Designing a minibinder against a RimI-like acetylase from Roseateles

A tryptophan in a loop between helices was the most distinctive residue of this site on the target, the ribosomal protein S18 acetylase RimI-like enzyme from Roseateles. The binder was a helical protein of 79 residues. All structures and binding effects described here came from a prediction model, and none from an experiment.

Target sequence: MQLRPVTAADQAWLRALYASTREQELGLSGWDAAGREAFVEMQFRAQHLAYQARHPAALQHIIECNGQAAGRLWTDDGALSIRLLDISLLPGWQRLGLGTRCLRALLERAGRQRKALRLHVASVNPARRLYERLGLVVTGEQGPYLEMAWQPLPCPDSDPLEICDEQA

Starting binder: MKSVKERLEEKLDELLEAPEEEREEIAEEIVEVLKDVETNEEIYEAIQAFNDVMDKYEPSFEAPELFIYIFDRFILAKR

The predicted pose of the binder on its target:
């Protein structure tokens, strides 16, 4: 598994990835192909604008496996925390442990940088269980959404606050 | 008589011109207008109203999360 930065050449592929994440919902809608395609275009644009407005420094990476584009990772790497904005995989790459490997790599990087990892997730989203297994805990709740965070390991086994009380 | 597209564009303008604290209520009103959308032509026109409003307000478009929310509510209601 490798991560490479997204470029402008990836936009059609990213739109197709987004469409794949909405496929079941749109299949149940009863809409014709023109309506489904227009919806994907409009919502893909709206999602991009939303993340740019809230996270202008956020970066997108293509998740590659054996030279094939498998998904997209979208993160905002701040001074004190890394925020996971989105992780998506094409259907053919799902349930093969690739998402877990990508998240573990993020957690390892966050730990090396002494940063938290933070995200929002719908409380009913099955991915919540994966995040909990990886060590994220719920830190807040807003309507149907949960804020979750992972903290790097504290200093050696003693009161972490004592260690964090070191003079700056 | 106003088309679904015209009604949506008017409500979307109202949303974007309103104070931020009023926007969630107006978004729910837009969801109610979308319930009148039934034909494939109306669905396409509704989507184009959102595109036209995003174009109109660039680069200062402030409510993309509400555009996502409104349509997620609309899709969910059709299931």
């Amino acid at each position: 598994m490798q991560l490479r930065p997204v470029t402008a050449a990836d936009q059609a592929w990213l739109r197709a990835l987004y469409a794949s994440t909405r496929e079941q919902e749109l299949g149940l809608s009863g809409w014709d192909a023109a309506g489904r395609e227009a919806f994907v275009e409009m919502q893909f644009r709206a999602q991009h604008l939303a993340y740019q407005a809230r996270h202008p420094a956020a970066l997108q990476h293509i998740i590659e496996c054996n030279g094939q584009a498998a998904g997209r990772l979208w993160t905002d790497d701040g001074a004190l925390s890394i925020r996971l904005l989105d992780i998506s995989l094409l259907p053919g790459w799902q349930r093969l442990g690739l998402g877990t490997r990508c998240l573990r790599a993020l957690l390892e990087r966050a730990g090396r940088q002494r940063k938290a990892l933070r995200l929002h997730v719908a409380s009913v989203n099955p991915a919540r269980r994966l995040y909990e297994r990886l060590g994220l805990v719920v830190t807040g709740e807003q309507g149907p959404y949960l804020e979750m965070a992972w903290q790097p390991l504290p200093c050696p086994d003693s009161d972490p606050l004592e260690i964090c009380d070191e003079q700056a | 008589m106003k088309s679904v597209k015209e009604r949506l564009e008017e409500k979307l303008d109202e949303l974007l011109e309103a104070p931020e604290e009023e926007r969630e209520e107006i978004a729910e009103e837009i969801v109610e207008v979308l319930k009148d959308v039934e034909t494939n032509e109306e669905i396409y026109e509704a989507i184009q109203a959102f595109n036209d409003v995003m174009d109109k307000y660039e680069p200062s478009f402030e409510a993309p999360e509400l555009f996502i929310y409104i349509f997620d509510r609309f899709i969910l209601a059709k299931r």

At the start, the binder's third and fourth helices lay against that tryptophan, W31, and a target helix carrying F39, M42, R45 and A46. Every replacement was made in the binder, on the best design so far, which I call the template.

1. M54Y and K78F were applied to the starting binder. M54 had rested on target M42, R45 and A46, while K78 had no steady partner. Predicted binding was much weaker. Y54 traded target M42 for L49, F78 reached W31, and binder F61 and E65 lost packing. The rigid tyrosine may have fitted poorly against the helix, though neither replacement was tested alone.

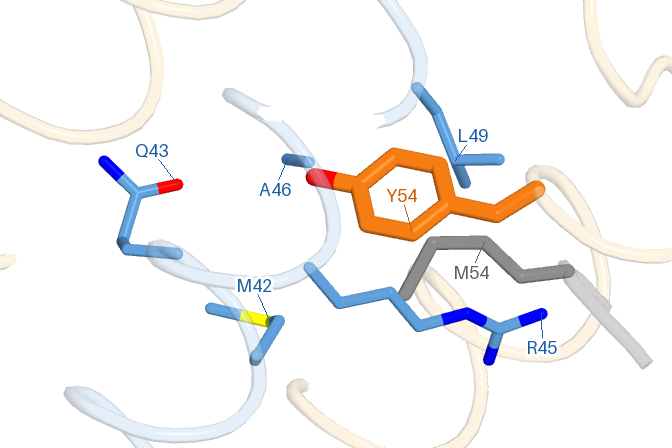
M54Y near target M42, R45, A46 and L49, with the old side chain in gray, the new one in orange and target residues in blue. The close-ups each come from a single predicted structure, whose polar contacts are dashed; the text goes by what most predictions agree on, which may be fewer bonds.

2. F71A and I75L changed the fourth helix, where F71 had touched target F39 and M42, and I75 had touched W31 and F39. The pair came out ahead in the prediction and became the template. A71 kept M42, while L75 added target E25 and L26 to the old contacts. Binder I47 also reached W31 and G35. Removing a ring and moving a side-chain branch outward perhaps let the helices settle together more snugly.

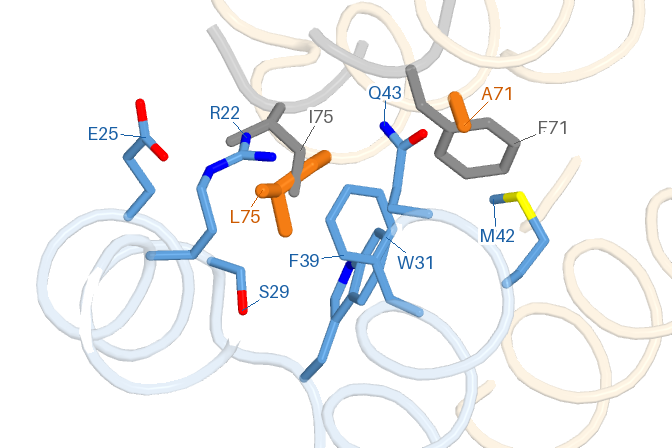
F71A and I75L among target E25, W31, F39 and M42.

3. Q48E and F50G altered the third helix. Q48 had only grazed target A38, whereas F50 had leaned on M42. The result was a large predicted loss. E48 had no steady partner and G50 hardly reached M42. Glycine removes a hydrophobic surface and tends to destabilize helices, so I suspect it more than the glutamate.

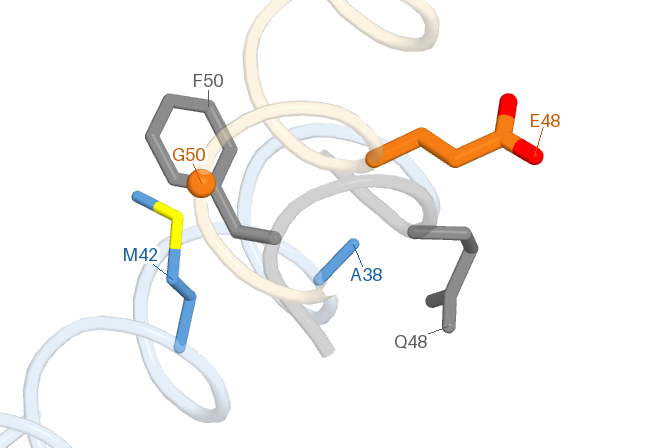
Q48E and F50G beside target A38 and M42.

4. E65R reversed a charge that had paired with target R54, next to A50, and L75F put a ring where leucine had met E25, L26, W31 and F39. Together they were predicted to be harmful, and the template stayed. R65 lost the salt bridge and only brushed A50, while F75 no longer touched L26. Placing a positive charge near target R54 and changing the shape at 75 could both have contributed.

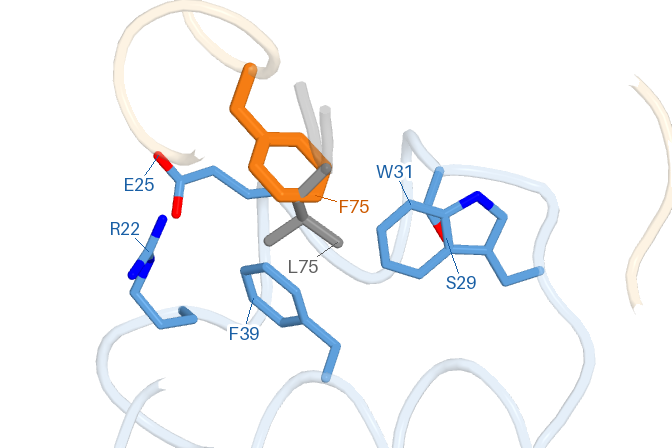
L75F near target E25, W31 and F39.

5. I68M and L75K came next. I68 had touched target Q43, A46 and Q47, with a backbone hydrogen bond to Q43, and L75 had covered the patch around W31 and F39. This design fell far behind in the prediction. M68 lost Q43. K75 formed a salt bridge with target E25, but gave up L26 and W31 and sat near the positive R22. The new ion pair apparently could not pay for the lost packing and the repulsion.

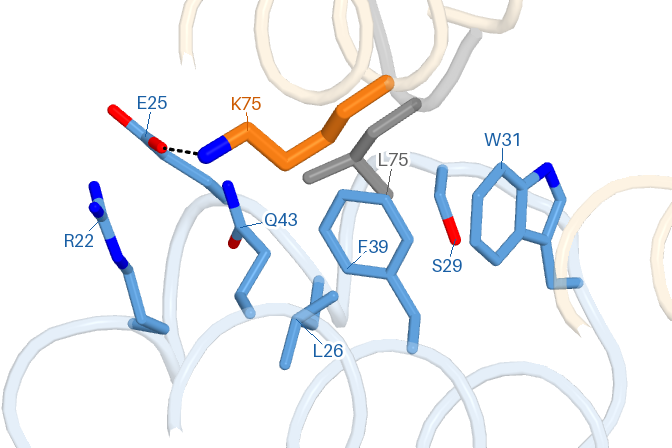
L75K among target R22, E25, L26, W31 and F39.

6. F61Y added a hydroxyl to a ring that had rested on target L49, and E65M removed the glutamate that had touched A50 and paired with R54. The combination was computed to be favorable and became the template, keeping A71 and L75. The binder shifted its pose. Y61 lay against target A50, Y51 and R54 and hydrogen-bonded to H120. M65 contacted A50, Y51 and Y145, with a backbone hydrogen bond to Y145. Binder E20 and E24 now reached target G143 and P144. The gain plausibly came from this extension toward the target's strands, though the credit could not be divided between the replacements.

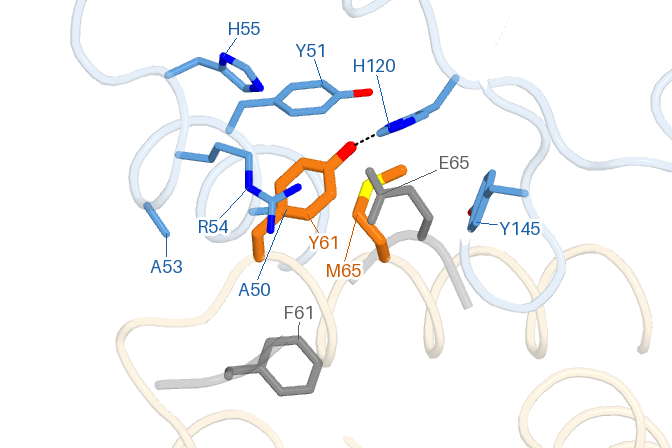
F61Y and E65M near target A50, Y51, R54, H120 and Y145.

7. E24N shortened a side chain that had rested on target P144, and T39L changed a loop residue that had just skimmed W31. They were predicted to be very harmful, and the model could not place the binder with confidence. There were therefore no reliable new contacts to explain the result.

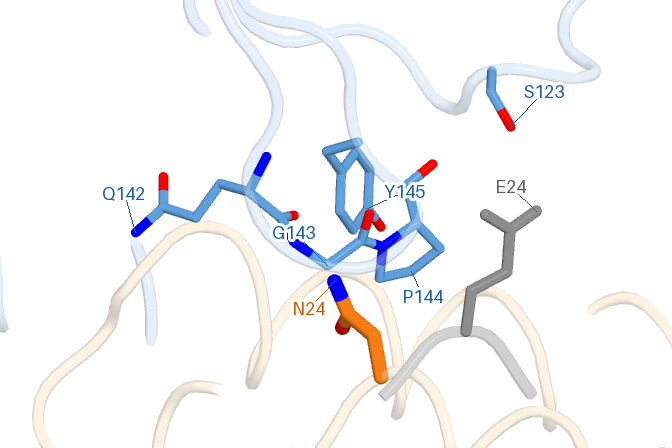
E24N, overlaid on the template's pose, near target G143, P144 and Y145.

8. N51I and E62Y replaced two polar residues. In the template, N51 hydrogen-bonded to target R45 and E62 formed a salt bridge with R54. Predicted binding was far weaker. I51 touched target M42 instead, Y62 found no steady partner, and the binder's contacts with G143 and P144 disappeared. Leaving both arginines without these partners probably outweighed the added hydrophobic contact.

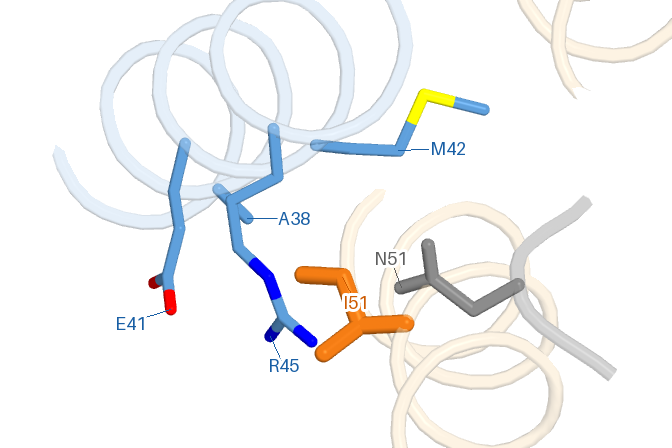
N51I near target M42 and R45.

9. I43L and P64L introduced two leucines. I43 had contacted target W31 and F39, and P64 had sat on A46, L49 and A50. The pair was predicted to be harmless but no improvement, so it was not kept. L43 held W31 and exchanged F39 for G35, while L64 touched the same residues as the proline. Both spots seemed to accept another aliphatic shape.

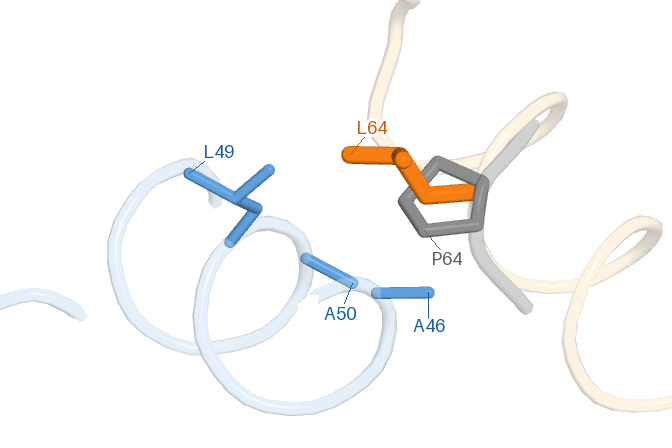
P64L against target A46, L49 and A50.

10. A71K and L75Q put polar side chains where A71 had touched target F39 and Q43, and L75 had touched R22, E25, L26, W31 and F39. The design was computed to be strongly unfavorable, with no trustworthy bound arrangement. I infer that covering the target's aromatic patch with a charge and an amide was too costly, since both groups prefer water.

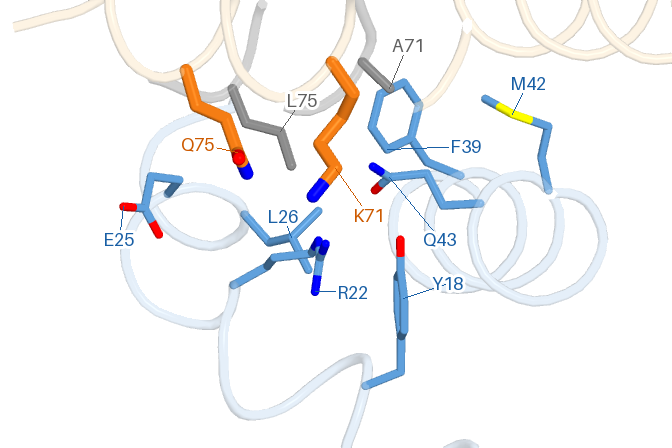
A71K and L75Q, overlaid on the template's pose, near target R22, L26, F39 and Q43.

11. E62N and K78M replaced the glutamate paired with target R54 and the lysine resting on S29. The prediction showed a large loss. M78 kept S29 and added W31, but N62 had no steady contact, and the links to target G143 and P144 went too. As in design 8, the missing salt bridge was a plausible cause.

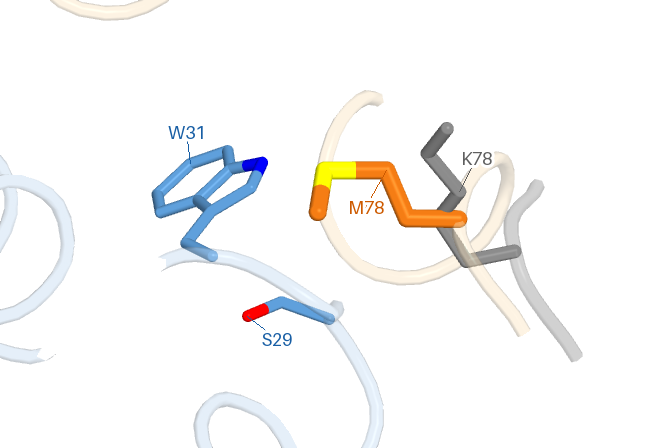
K78M beside target S29 and W31.

12. I43L was combined with K78M, at positions that had touched target W31 and F39, and S29, respectively. Predicted binding was about the same, and the template stayed. L43 again met W31 and G35, and M78 again met S29 and W31. With the methionine tolerated here, E62N became the likelier source of the loss in design 11. Extra contact with W31 brought no evident benefit.

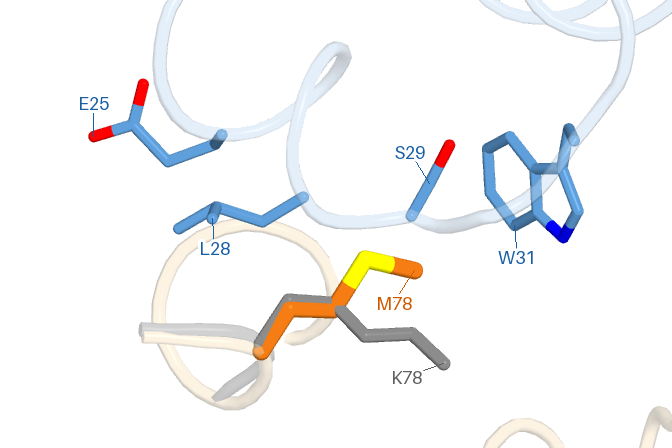
K78M near target E25, S29 and W31.

13. E62V and D72S removed two acids. E62 had paired with target R54, while D72 had paired with R22 and hydrogen-bonded to Q43. This design came out far behind in the prediction. The pose moved, V62 had no steady partner, and S72 only brushed target F39 and Q43. Losing salt bridges at both ends of the fourth helix probably loosened its alignment.

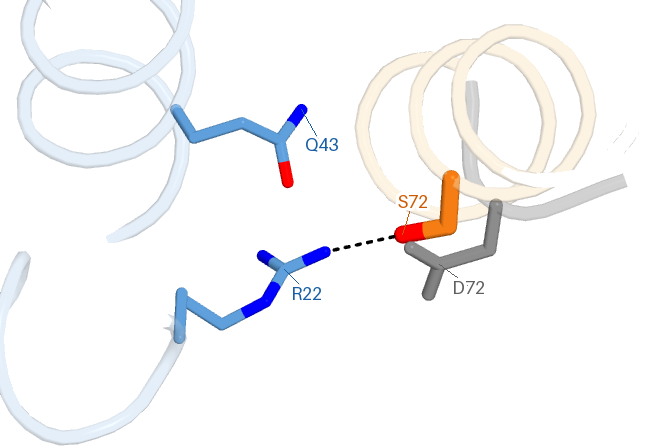
D72S near target R22 and Q43.

14. V37M and N40E faced the tryptophan loop. V37 had lightly touched target W31, and N40 had hydrogen-bonded to both the backbone and side chain of D32. They were predicted to be very harmful. M37 made no lasting contact, and E40 brought its negative charge close to D32. An amide can donate a hydrogen bond to aspartate, whereas a carboxylate repels it, which likely explained much of the loss.

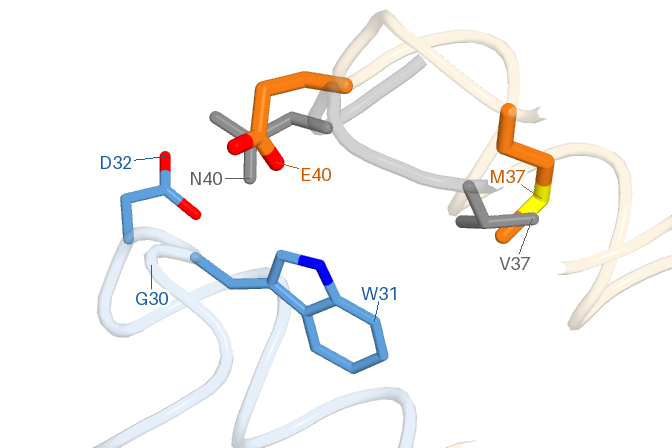
V37M and N40E beside target G30, W31 and D32.

15. E24Y and Y61W enlarged two residues. E24 had touched target P144, and Y61 had lain on A50, Y51 and R54 while bonding to H120. Binding was predicted to be much weaker. Y24 still touched P144, but W61 had no steady contact, and binder E62 lost its salt bridge. Tryptophan lacks the hydroxyl and may have been too broad for the space tyrosine occupied.

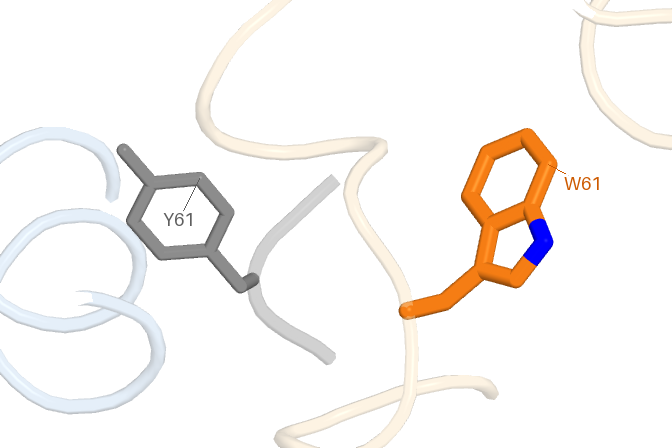
Y61W, with no target residue close enough to be drawn.

16. M54W and A71W placed tryptophans where M54 had touched target A46, and A71 had touched F39 and Q43. The outcome was a large predicted loss. W54 reached target R45, A46 and L49, and W71 reached W31, F39 and M42, but the distant contacts with G143 and P144 vanished. The rings perhaps propped the binder away from its earlier position, consistent with the bulky residues at 54 in design 1 and at 71 in the starting binder.

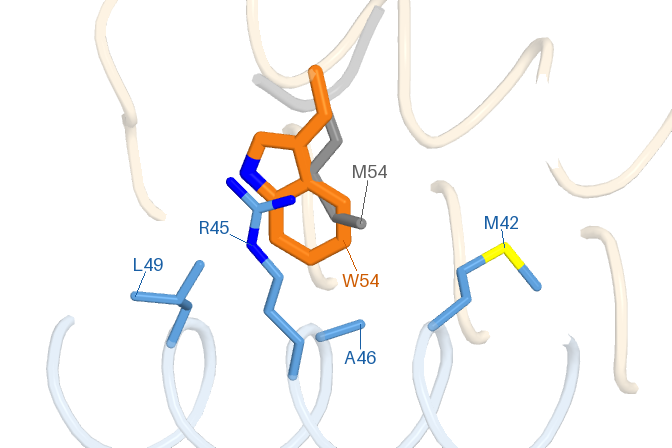
M54W near target M42, R45, A46 and L49.

17. M54R and M65E charged two methionines, the first of which had touched target A46 and the second A50, Y51 and Y145. The pair was computed to be highly unfavorable. The new arginine touched target L49 but sat close to the like-charged R45. E65 regained its original salt bridge with target R54 while losing the methionine's contacts. Repulsion and lost packing against the tyrosines could each have mattered.

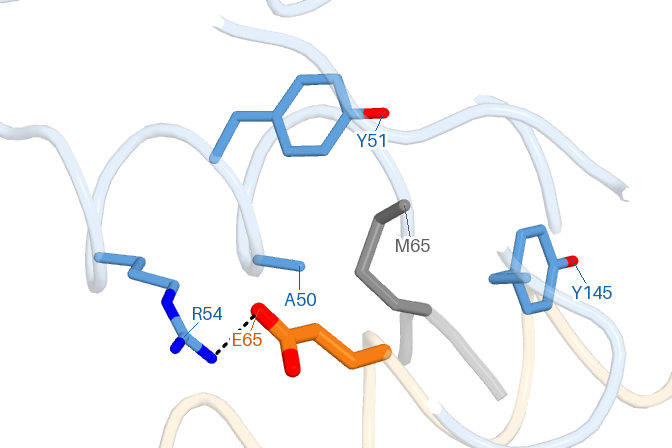
M65E near target A50, Y51, R54 and Y145.

18. S60D changed a loop serine that had grazed target L49, A50 and A53, and Y69F took the hydroxyl from a ring resting on A122, P144 and Y145. The design was predicted to be very harmful. Neither new residue kept a steady contact, and binder E20 and E24 let go of target G143 and P144. The contacts did not explain why, since Y69 had shown no hydrogen bond to the target and the aspartate may have contributed.

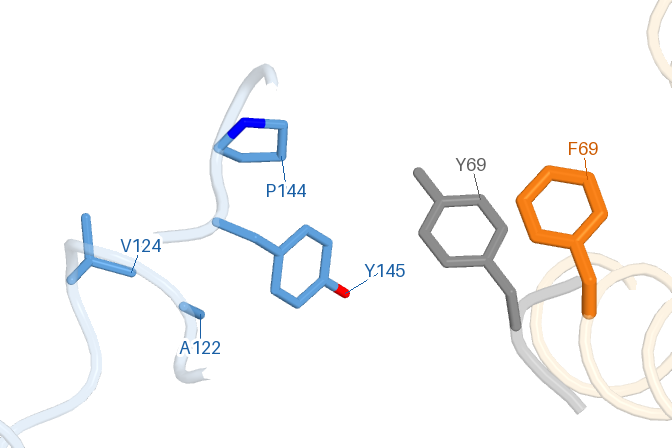
Y69F near target A122, P144 and Y145.

The best overall was design 6, which carried F61Y, E65M, F71A and I75L. It came out far ahead of the starting binder in the prediction, with a confidently modelled interface.

Final binder: MKSVKERLEEKLDELLEAPEEEREEIAEEIVEVLKDVETNEEIYEAIQAFNDVMDKYEPSYEAPMLFIYIADRFLLAKR

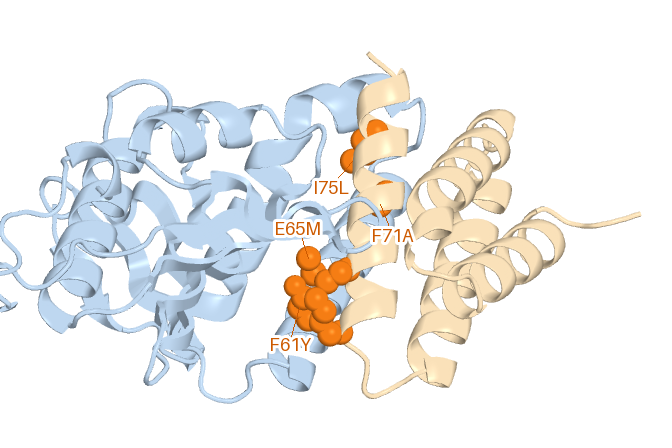
The final complex, with the target in pale blue, the binder in pale orange and the side chains that differ from the start as orange spheres.

For this target, the predictions favored a close-fitting hydrophobic face with polar partners around it, although paired replacements left most individual contributions uncertain. Target W31, F39 and M42 were covered by binder I43, I47, F50, F74 and L75, with leucine preferred at 75 and a small alanine at 71. Binder M54, P64 and I68 lay over target A46. Toward the strands, the favored residues were Y61 for target Y51 and H120, M65 for Y51 and Y145, and Y69 for P144 and Y145. Around the edge, acids at binder 55, 62 and 72 met target R45, R54 and R22, while amides at 40 and 51 bonded to D32 and R45.

The predictions tolerated leucine at binder 43 and 64 and methionine at 78. They disfavored designs with large rings at 54 or 71, tryptophan at 61, glycine at 50, polar residues at 75, or no acid at 62. Like charges beside target R22, D32 or R45 also accompanied large predicted losses, and added local contact did not rescue designs that had let go of the target's G143 and P144 loop.